# Mutating a helical minibinder against a hemerythrin family protein

The starting design is a 72-residue, three-helix minibinder that lies along a helix of a cation-binding hemerythrin HHE family protein from Candidatus Accumulibacter.

Target sequence: MPANVIIILLINELHEMAGKIRENGRNSRLQTKRPGVYPQTYWTDDTMASLVWSAALEIGHTEIDNDHRAMVGLLNRLQEASERSDRLATQAVLVELETLTRDHFAREEQLMLDIHYEFSARHQKEHVHLFDEVRAQIEEMNEGIVSAAAIAGFIKRWLIDHVETSDRQLATALARWRSNPL

Starting design: SEEERRRRAFMAYLRELQRLAGLARRAYRAGDYSTARYYLQRVIRAQRRYGGRQGSPQALQQGRDLFAALYQ

The two are predicted to dock like this:
């Protein structure tokens, strides 16, 4: 079978799958949110606090919420590895966190592109700023000035602020676009 | 040659779409629709990149069509 025929058949399959996924995504039964009011996450010591995932942090977009949950898990693992002075585990978690964070920001940025999101430039600036700051803090960590636990605390605070402001704004725009794409 | 470079780019593109489609299909069959959607977004990105780099209006249109199917 010619390669150009193969690709047409593949694209048709993906188009059908996309339509079925969109139908499922419009059904609120497929969008999982934790029930009720959850306790607020408490940070009495930013460098030592574990971030507990709660439904209050969910913005209503399954992939993005899954990413945020995974990032919180990695940040807690980074803090634990740093607290036990496990340098190999610390480095492994930092690599994993960088990969997940890059993939997560790429998903958000693609969503912003796909809907022609009005505040795309500002939102992307926040992503760049996090990476620049974390790179600077990793250099300080390698010099013994900053702990990996402190880096985890910084990213936790940044993440909560970013989710509650910029990501909620994006989620609202995505919901409006899905309801009335023009 | 230019023709050979274009053929290699197309075959690499086809292989990448087949890989991403396989990942989307496996997730879809497992009922993991969020993962399936993620890999379809990766397909849209690949279509835009290939279409732009190789000057393929067909690939660009296919990306727009898949985006519409996924979000409209």
């Amino acid at each position: 079978m010619p390669a150009n025929v193969i690709i047409i058949l593949l694209i048709n399959e993906l188009h059908e799958m996309a339509g079925k996924i969109r139908e499922n995504g419009r059904n609120s039964r497929l969008q999982t949110k934790r029930p009720g009011v959850y306790p607020q996450t408490y940070w009495t010591d930013d460098t030592m606090a574990s971030l507990v995932w709660s439904a209050a942090l969910e913005i209503g977009h399954t992939e993005i919420d899954n990413d945020h949950r995974a990032m919180v898990g990695l940040l807690n693992r980074l803090q634990e590895a740093s607290e036990r002075s496990d340098r190999l585990a610390t480095q492994a978690v930092l690599v994993e966190l960088e990969t997940l964070t890059r993939d997560h920001f790429a998903r958000e940025e693609q969503l912003m592109l796909d809907i022609h999101y009005e505040f795309s430039a500002r939102h992307q600036k926040e992503h760049v700023h996090l990476f620049d700051e974390v790179r600077a803090q990793i250099e300080e960590m390698n010099e013994g000035i900053v702990s990996a636990a402190a880096i985890a605390g910084f990213i936790k605070r940044w993440l909560i602020d970013h989710v509650e402001t910029s990501d909620r704004q994006l989620a609202t725009a995505l919901a409006r676009w899905r309801s009335n794409p023009l | 040659s230019e023709e050979e470079r274009r053929r290699r780019a197309f075959m690499a593109y086809l292989r990448e779409l087949q890989r991403l489609a396989g990942l989307a299909r496996r997730a879809y069959r497992a009922g993991d629709y969020s993962t399936a959607r993620y890999y379809l977004q990766r397909v849209i990105r690949a279509q835009r990149r290939y279409g732009g780099r190789q000057g393929s209006p067909q690939a660009l249109q296919q990306g727009r069509d898949l985006f519409a199917a996924l979000y409209q």

In binder helix 1, Phe10, Tyr13, Leu14 and Leu17 gather around target Ile7. Binder Ala21, Ala24 and Tyr28 follow the target's hydrophobic stripe of Leu10, Leu14, Met17 and Ile21, while binder Arg25 forms a salt bridge with target Glu13. From helices 2 and 3, binder Leu40, Val43 and Leu66 converge on target Leu14.

Every structure and every verdict on binding here comes from prediction, not measurement. Each mutant is built from and compared with the parent sequence, the best design so far. Residues belong to the binder unless marked as the target's.

## Y33L/Y71Q

Y33L/Y71Q is predicted to bind worse and is set aside. In helix 2, Tyr33 rests against target Ile21 and Asn24, whereas leucine reaches only the latter. Position 71 grazes target Arg22 either way. The binder shifts, and the Gln72 backbone loses its hydrogen bond to target Arg26.

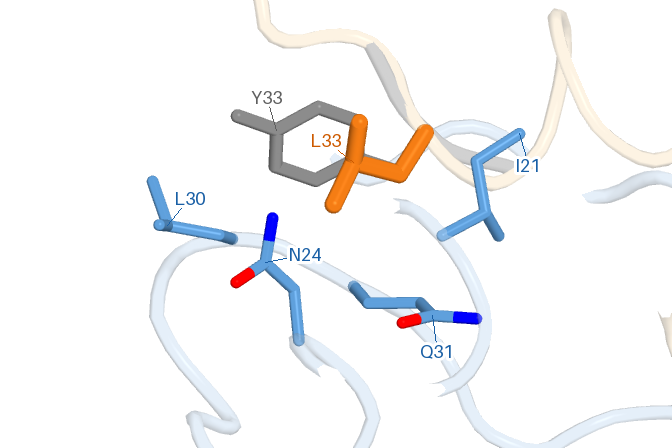
Y33L near target Ile21 and Asn24, with the old binder laid onto the new pose, the old side chain gray, the new one orange and target residues blue. The close-ups each come from a single predicted structure, whose polar contacts are dashed; a bond that most other predictions lack is treated as absent in the text.

## T35S/G63A

With T35S/G63A the modelled interface improves, and both mutations enter the parent sequence. Ser35 in helix 2 brushes target Lys125 and His129, where threonine had no lasting contact, and Gln41 now meets target Glu133. Ala63 makes no steady contact but may stabilize helix 3 better than flexible glycine. Either mutation could be responsible.

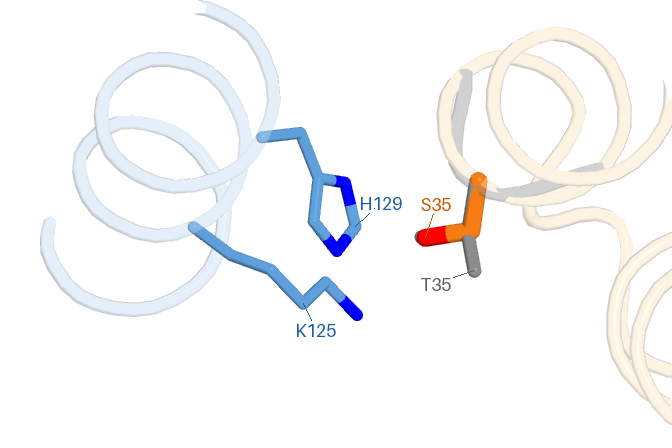
T35S near target Lys125 and His129, with the old binder laid onto the new pose.

## Q18M/Y38V

Q18M/Y38V is predicted to diminish binding and is dropped. Position 18 in helix 1 stays at the fringe, near target Leu10. Val38 in helix 2 still meets target His129, though valine offers less surface than tyrosine and suits helices less well. Elsewhere, Arg48 loses its salt bridge to target Glu140.

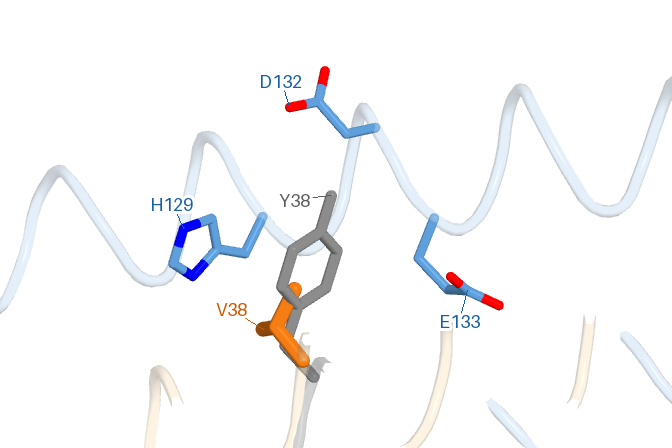
Y38V beside target His129, Asp132 and Glu133.

## A30S/F67Y

A30S/F67Y is predicted to be advantageous and becomes the parent sequence. Phe67 in helix 3 only skims target Trp43, but tyrosine lies against target Asp46 and hydrogen-bonds to it and to target Arg157. Position 30 stays outside the interface, so the added tyrosine hydroxyl is a plausible explanation, although neither mutation is tested alone.

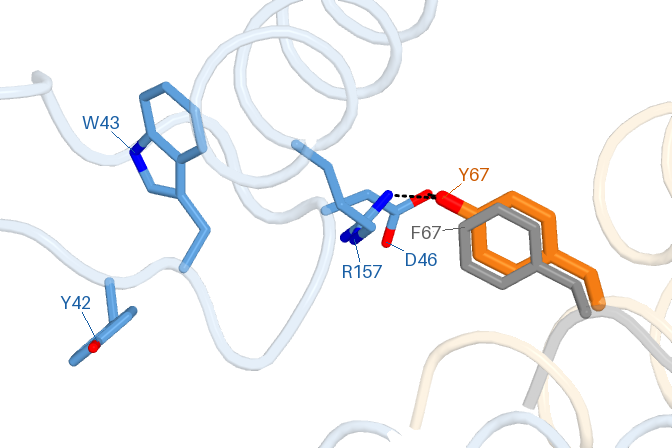
F67Y among target Tyr42, Trp43, Asp46 and Arg157.

## Q41D

The Q41D mutant is less likely to bind, by the model, and is discarded. Gln41 in helix 2 hydrogen-bonds to target Glu133 and leans on target Phe154. Aspartate is shorter and may be repelled by that glutamate. The binder moves, breaking the salt bridge between Arg45 and target Glu133.

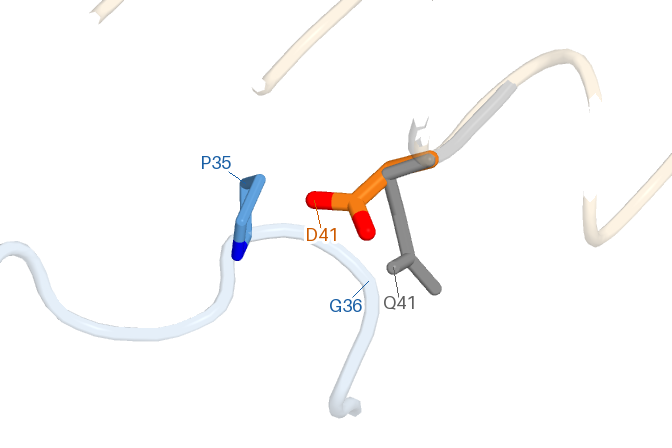
Q41D near target Pro35 and Gly36, with the old binder laid onto the new pose.

## Q72V

Q72V is predicted to be severely damaging, so the parent sequence stands. The terminal Gln72 hydrogen-bonds to target Asp46, which a valine side chain cannot do. The mutant cannot be placed reliably on the target, a larger effect than that bond readily explains.

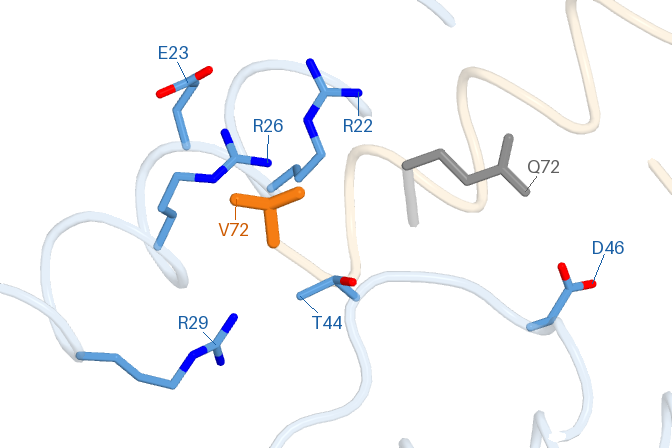
Q72V laid onto the earlier pose, near target Arg22, Arg26 and Asp46.

## S35Y/L66Y

S35Y/L66Y is predicted to bind far worse and is rejected. In the parent sequence, Ser35 hydrogen-bonds to target Lys125 and Leu66 sits against target Leu14. Tyrosine may be too bulky at either site, but the model finds no dependable arrangement in which to check this.

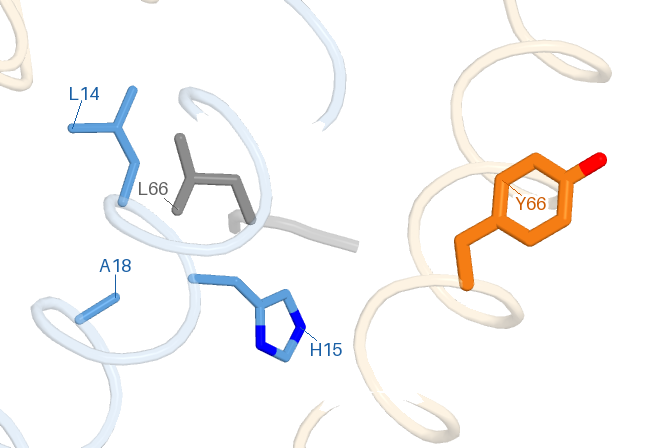
L66Y laid onto the earlier pose, beside target Leu14, His15 and Ala18.

## Q41V/Y67W

The modelled interface deteriorates with Q41V/Y67W, and neither mutation is kept. Val41 gives up the hydrogen bond to target Glu133. Trp67 finds target Tyr42 but lacks tyrosine's bonds to target Asp46 and Arg157. A new salt bridge from Arg45 to target Glu140 apparently does not compensate.

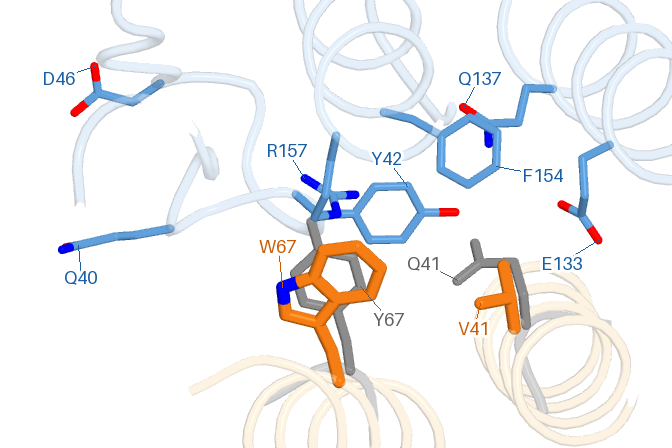
Y67W and Q41V with target Tyr42, Asp46, Glu133, Phe154 and Arg157.

## Y38Q/R49N

Y38Q/R49N is predicted to diminish binding sharply and is dropped. Tyr38 lies against target His129 and Arg49 grazes target Glu140, while neither replacement holds a contact. As the binder shifts, Asp32 and Ser35 release target Lys125, and Ser34 leaves target Glu126. Losing the ring, the charge or both may unseat helix 2.

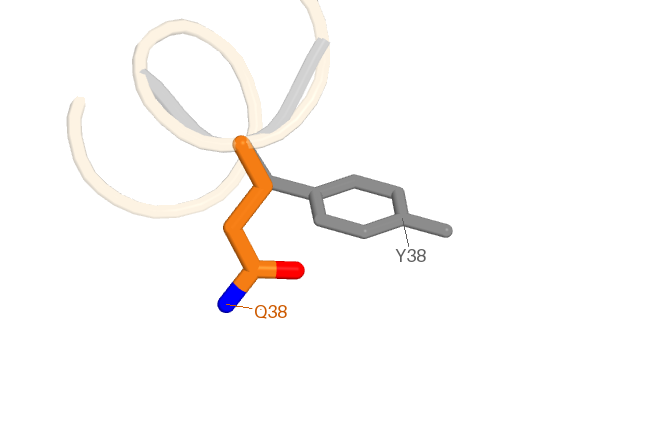
Y38Q with the old binder laid onto the new pose and no target residue close enough to draw.

## A21L/S34Y

A21L/S34Y is predicted to bind worse, leaving the parent sequence unchanged. Both larger residues keep their partners and add more: Leu21 reaches target Glu13, and Tyr34 meets target His129 and hydrogen-bonds to target Trp158. However, Tyr13, Ala24 and Leu40 lose contact with target Ile7, Met17 and Leu14, respectively. Local gains seem to come at the expense of the wider hydrophobic fit.

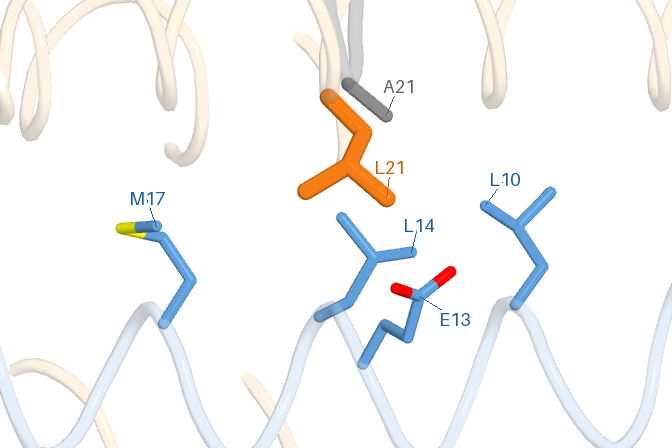
A21L among target Leu10, Glu13, Leu14 and Met17.

## R53Y/D65L

R53Y/D65L is predicted to be damaging and is not retained. Arg53 in helix 2 lightly touches target Glu143, and tyrosine loses that contact. Position 65 in helix 3 skims target His15 either way, while Ser35 loses its bond to target Lys125. Removing positive charge near a glutamate may contribute, but such faint contacts explain little.

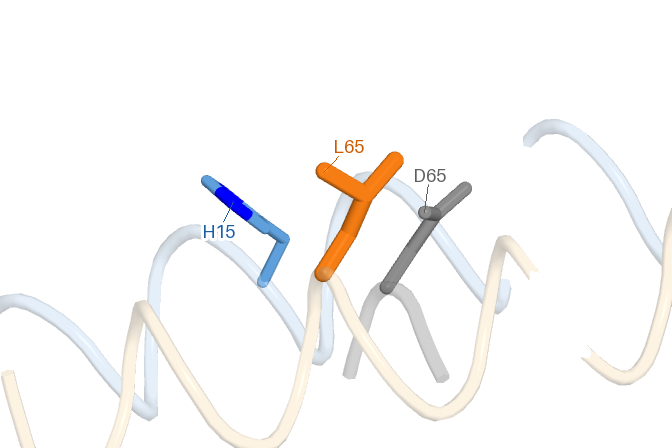
D65L beside target His15.

## Q18M/R45I

With Q18M/R45I the modelled interface deteriorates greatly, and the pair is discarded. Position 18 remains peripheral. Arg45 in helix 2 forms a salt bridge with target Glu133 and lies along target Ala136 and Glu140, whereas isoleucine meets only target Gln137. The binder shifts and Ser35 and Gln41 lose their hydrogen bonds, suggesting that the arginine helps anchor this helix.

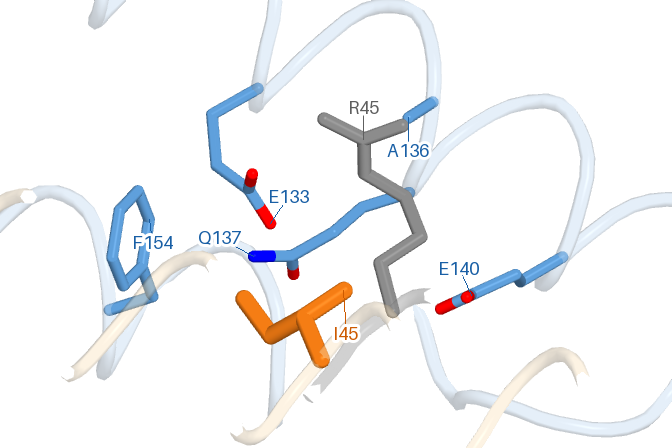
R45I near target Glu133, Ala136, Gln137 and Glu140.

## R49H

The R49H mutant is far less likely to bind, by the model, and is set aside. Arg49 only brushes target Glu140, yet with histidine that contact goes, the binder moves, and Ser34, Ser35 and Gln41 lose interactions. The arginine's attraction to this acidic region may matter more than its light contact suggests.

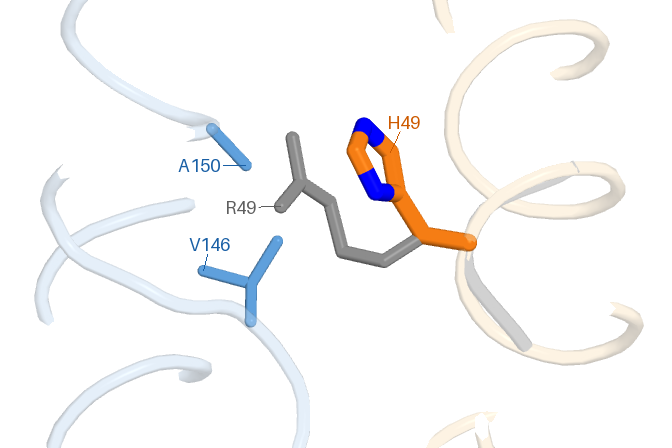
R49H near target Val146 and Ala150, with the old binder laid onto the new pose.

## R45K

R45K is predicted to bind much worse, so arginine stays. Lysine keeps the charge but holds none of the contacts with target Glu133, Ala136 or Glu140, and Gln41 also parts from target Glu133 as the binder shifts. The site probably needs arginine's reach and its flat, hydrogen-bonding guanidinium group.

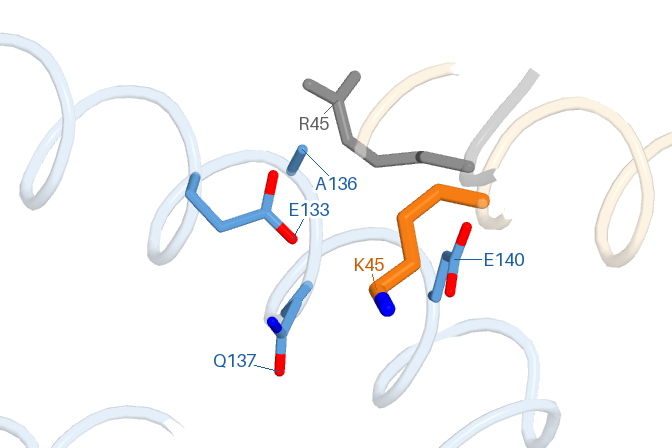
R45K beside target Glu133, Ala136, Gln137 and Glu140.

## D32W/Q62Y

D32W/Q62Y is predicted to be highly damaging and is rejected. In the loop before helix 2, tryptophan trades Asp32's salt bridge to target Lys125 for contact with target Asp161. Position 62 in helix 3 keeps touching target Ile11. The binder repositions, and Ser34, Ser35 and Tyr38 lose their former partners, perhaps because the salt bridge helped align them.

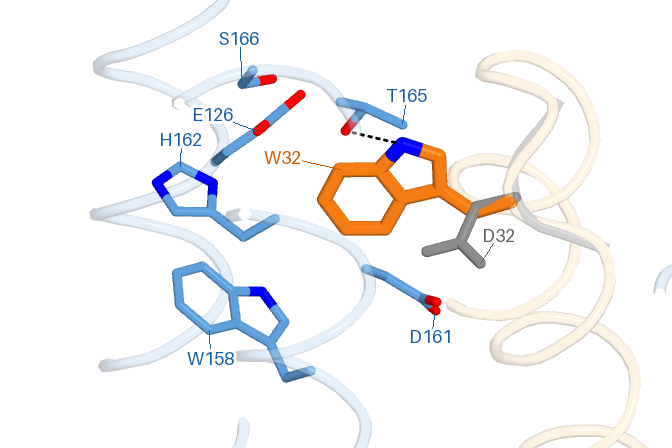
D32W near target Glu126, Trp158 and Asp161, with the old binder laid onto the new pose.

## V43D

Under V43D the modelled interface deteriorates severely, and valine is retained. Val43 in helix 2 nestles against target Leu14, while the mutant has no trustworthy placement. The likely cause is the cost of burying a charge among hydrophobic side chains.

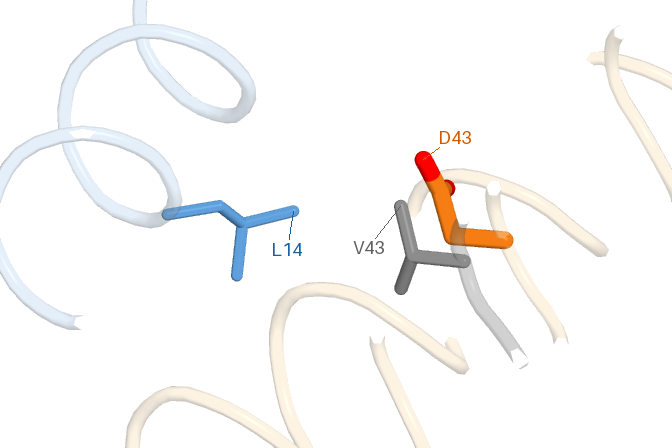
V43D laid onto the earlier pose, beside target Leu14.

## G52V

G52V is predicted to boost binding and joins the parent sequence. Gly52, late in helix 2, has no steady contact, whereas valine reaches target Ile145, plausibly covering exposed hydrophobic surface. Arg45 also settles against target Glu133, and the Gln72 backbone gains a hydrogen bond to target Arg22.

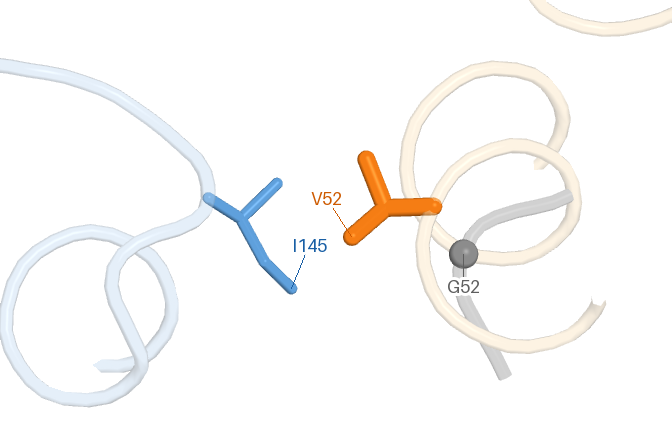
G52V beside target Ile145.

## Y33F/R45P

Y33F/R45P is predicted to bind far worse and is dropped. Tyr33 only grazes target Ile21 and Asn24 in the parent sequence, while Arg45 holds its salt bridge to target Glu133. The model cannot seat this mutant with confidence. Proline removes that bridge and probably distorts helix 2, although Y33F may also contribute.

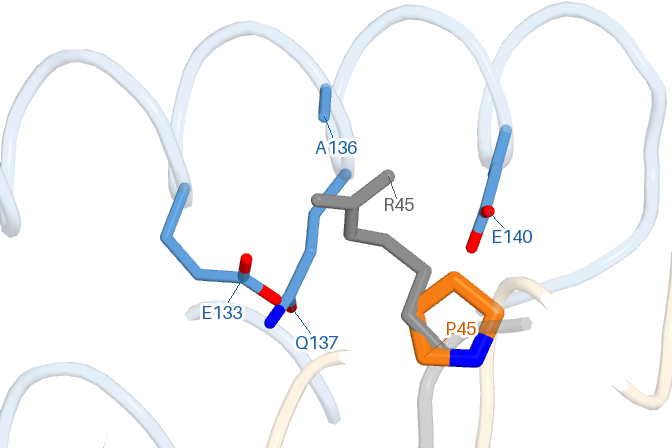
R45P laid onto the earlier pose, near target Glu133, Ala136 and Glu140.

## The final design

The best design carries A30S/T35S/G52V/G63A/F67Y. It has a confidently modelled interface and is predicted to bind far better than the start.

Final sequence: SEEERRRRAFMAYLRELQRLAGLARRAYRSGDYSSARYYLQRVIRAQRRYGVRQGSPQALQQARDLYAALYQ

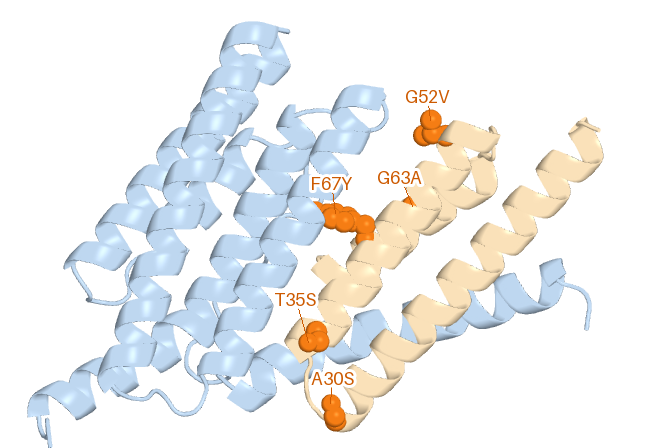
The final complex, with the target pale blue, the binder pale orange and side chains that differ from the start as orange spheres.

## What this target wants from a binder

The predictions favor hydrophobic coverage of the target helix from Ala3 to Ile21. Phe10, Tyr13, Leu14, Leu17, Tyr28, Leu40, Val43, Leu66 and Leu70 of the binder supply it, together with small alanines at 21 and 24.

Along helix 2, they favor polar side chains matched to an acidic surface: Gln41 and Arg45 for target Glu133, Arg48 for target Glu140, and Arg49 and Arg53 for target Glu143. At one end, Asp32, Ser34 and Tyr38 meet target Lys125, Glu126 and His129. At the other, hydrophobic Val52 covers target Ile145.

Near the C-terminus, the favored designs carry Tyr67 and Gln72, although the final model holds target Arg22 and Arg157 through backbone hydrogen bonds, and Tyr67 is no longer among its main contacts.

The predictions argue against aspartate at 41 or 43, valine at 72, and replacing Arg45 or Arg49, even with lysine at 45. Extra bulk at 21, 32, 34, 35 or 66 also calls for caution, though that evidence comes only from paired mutations.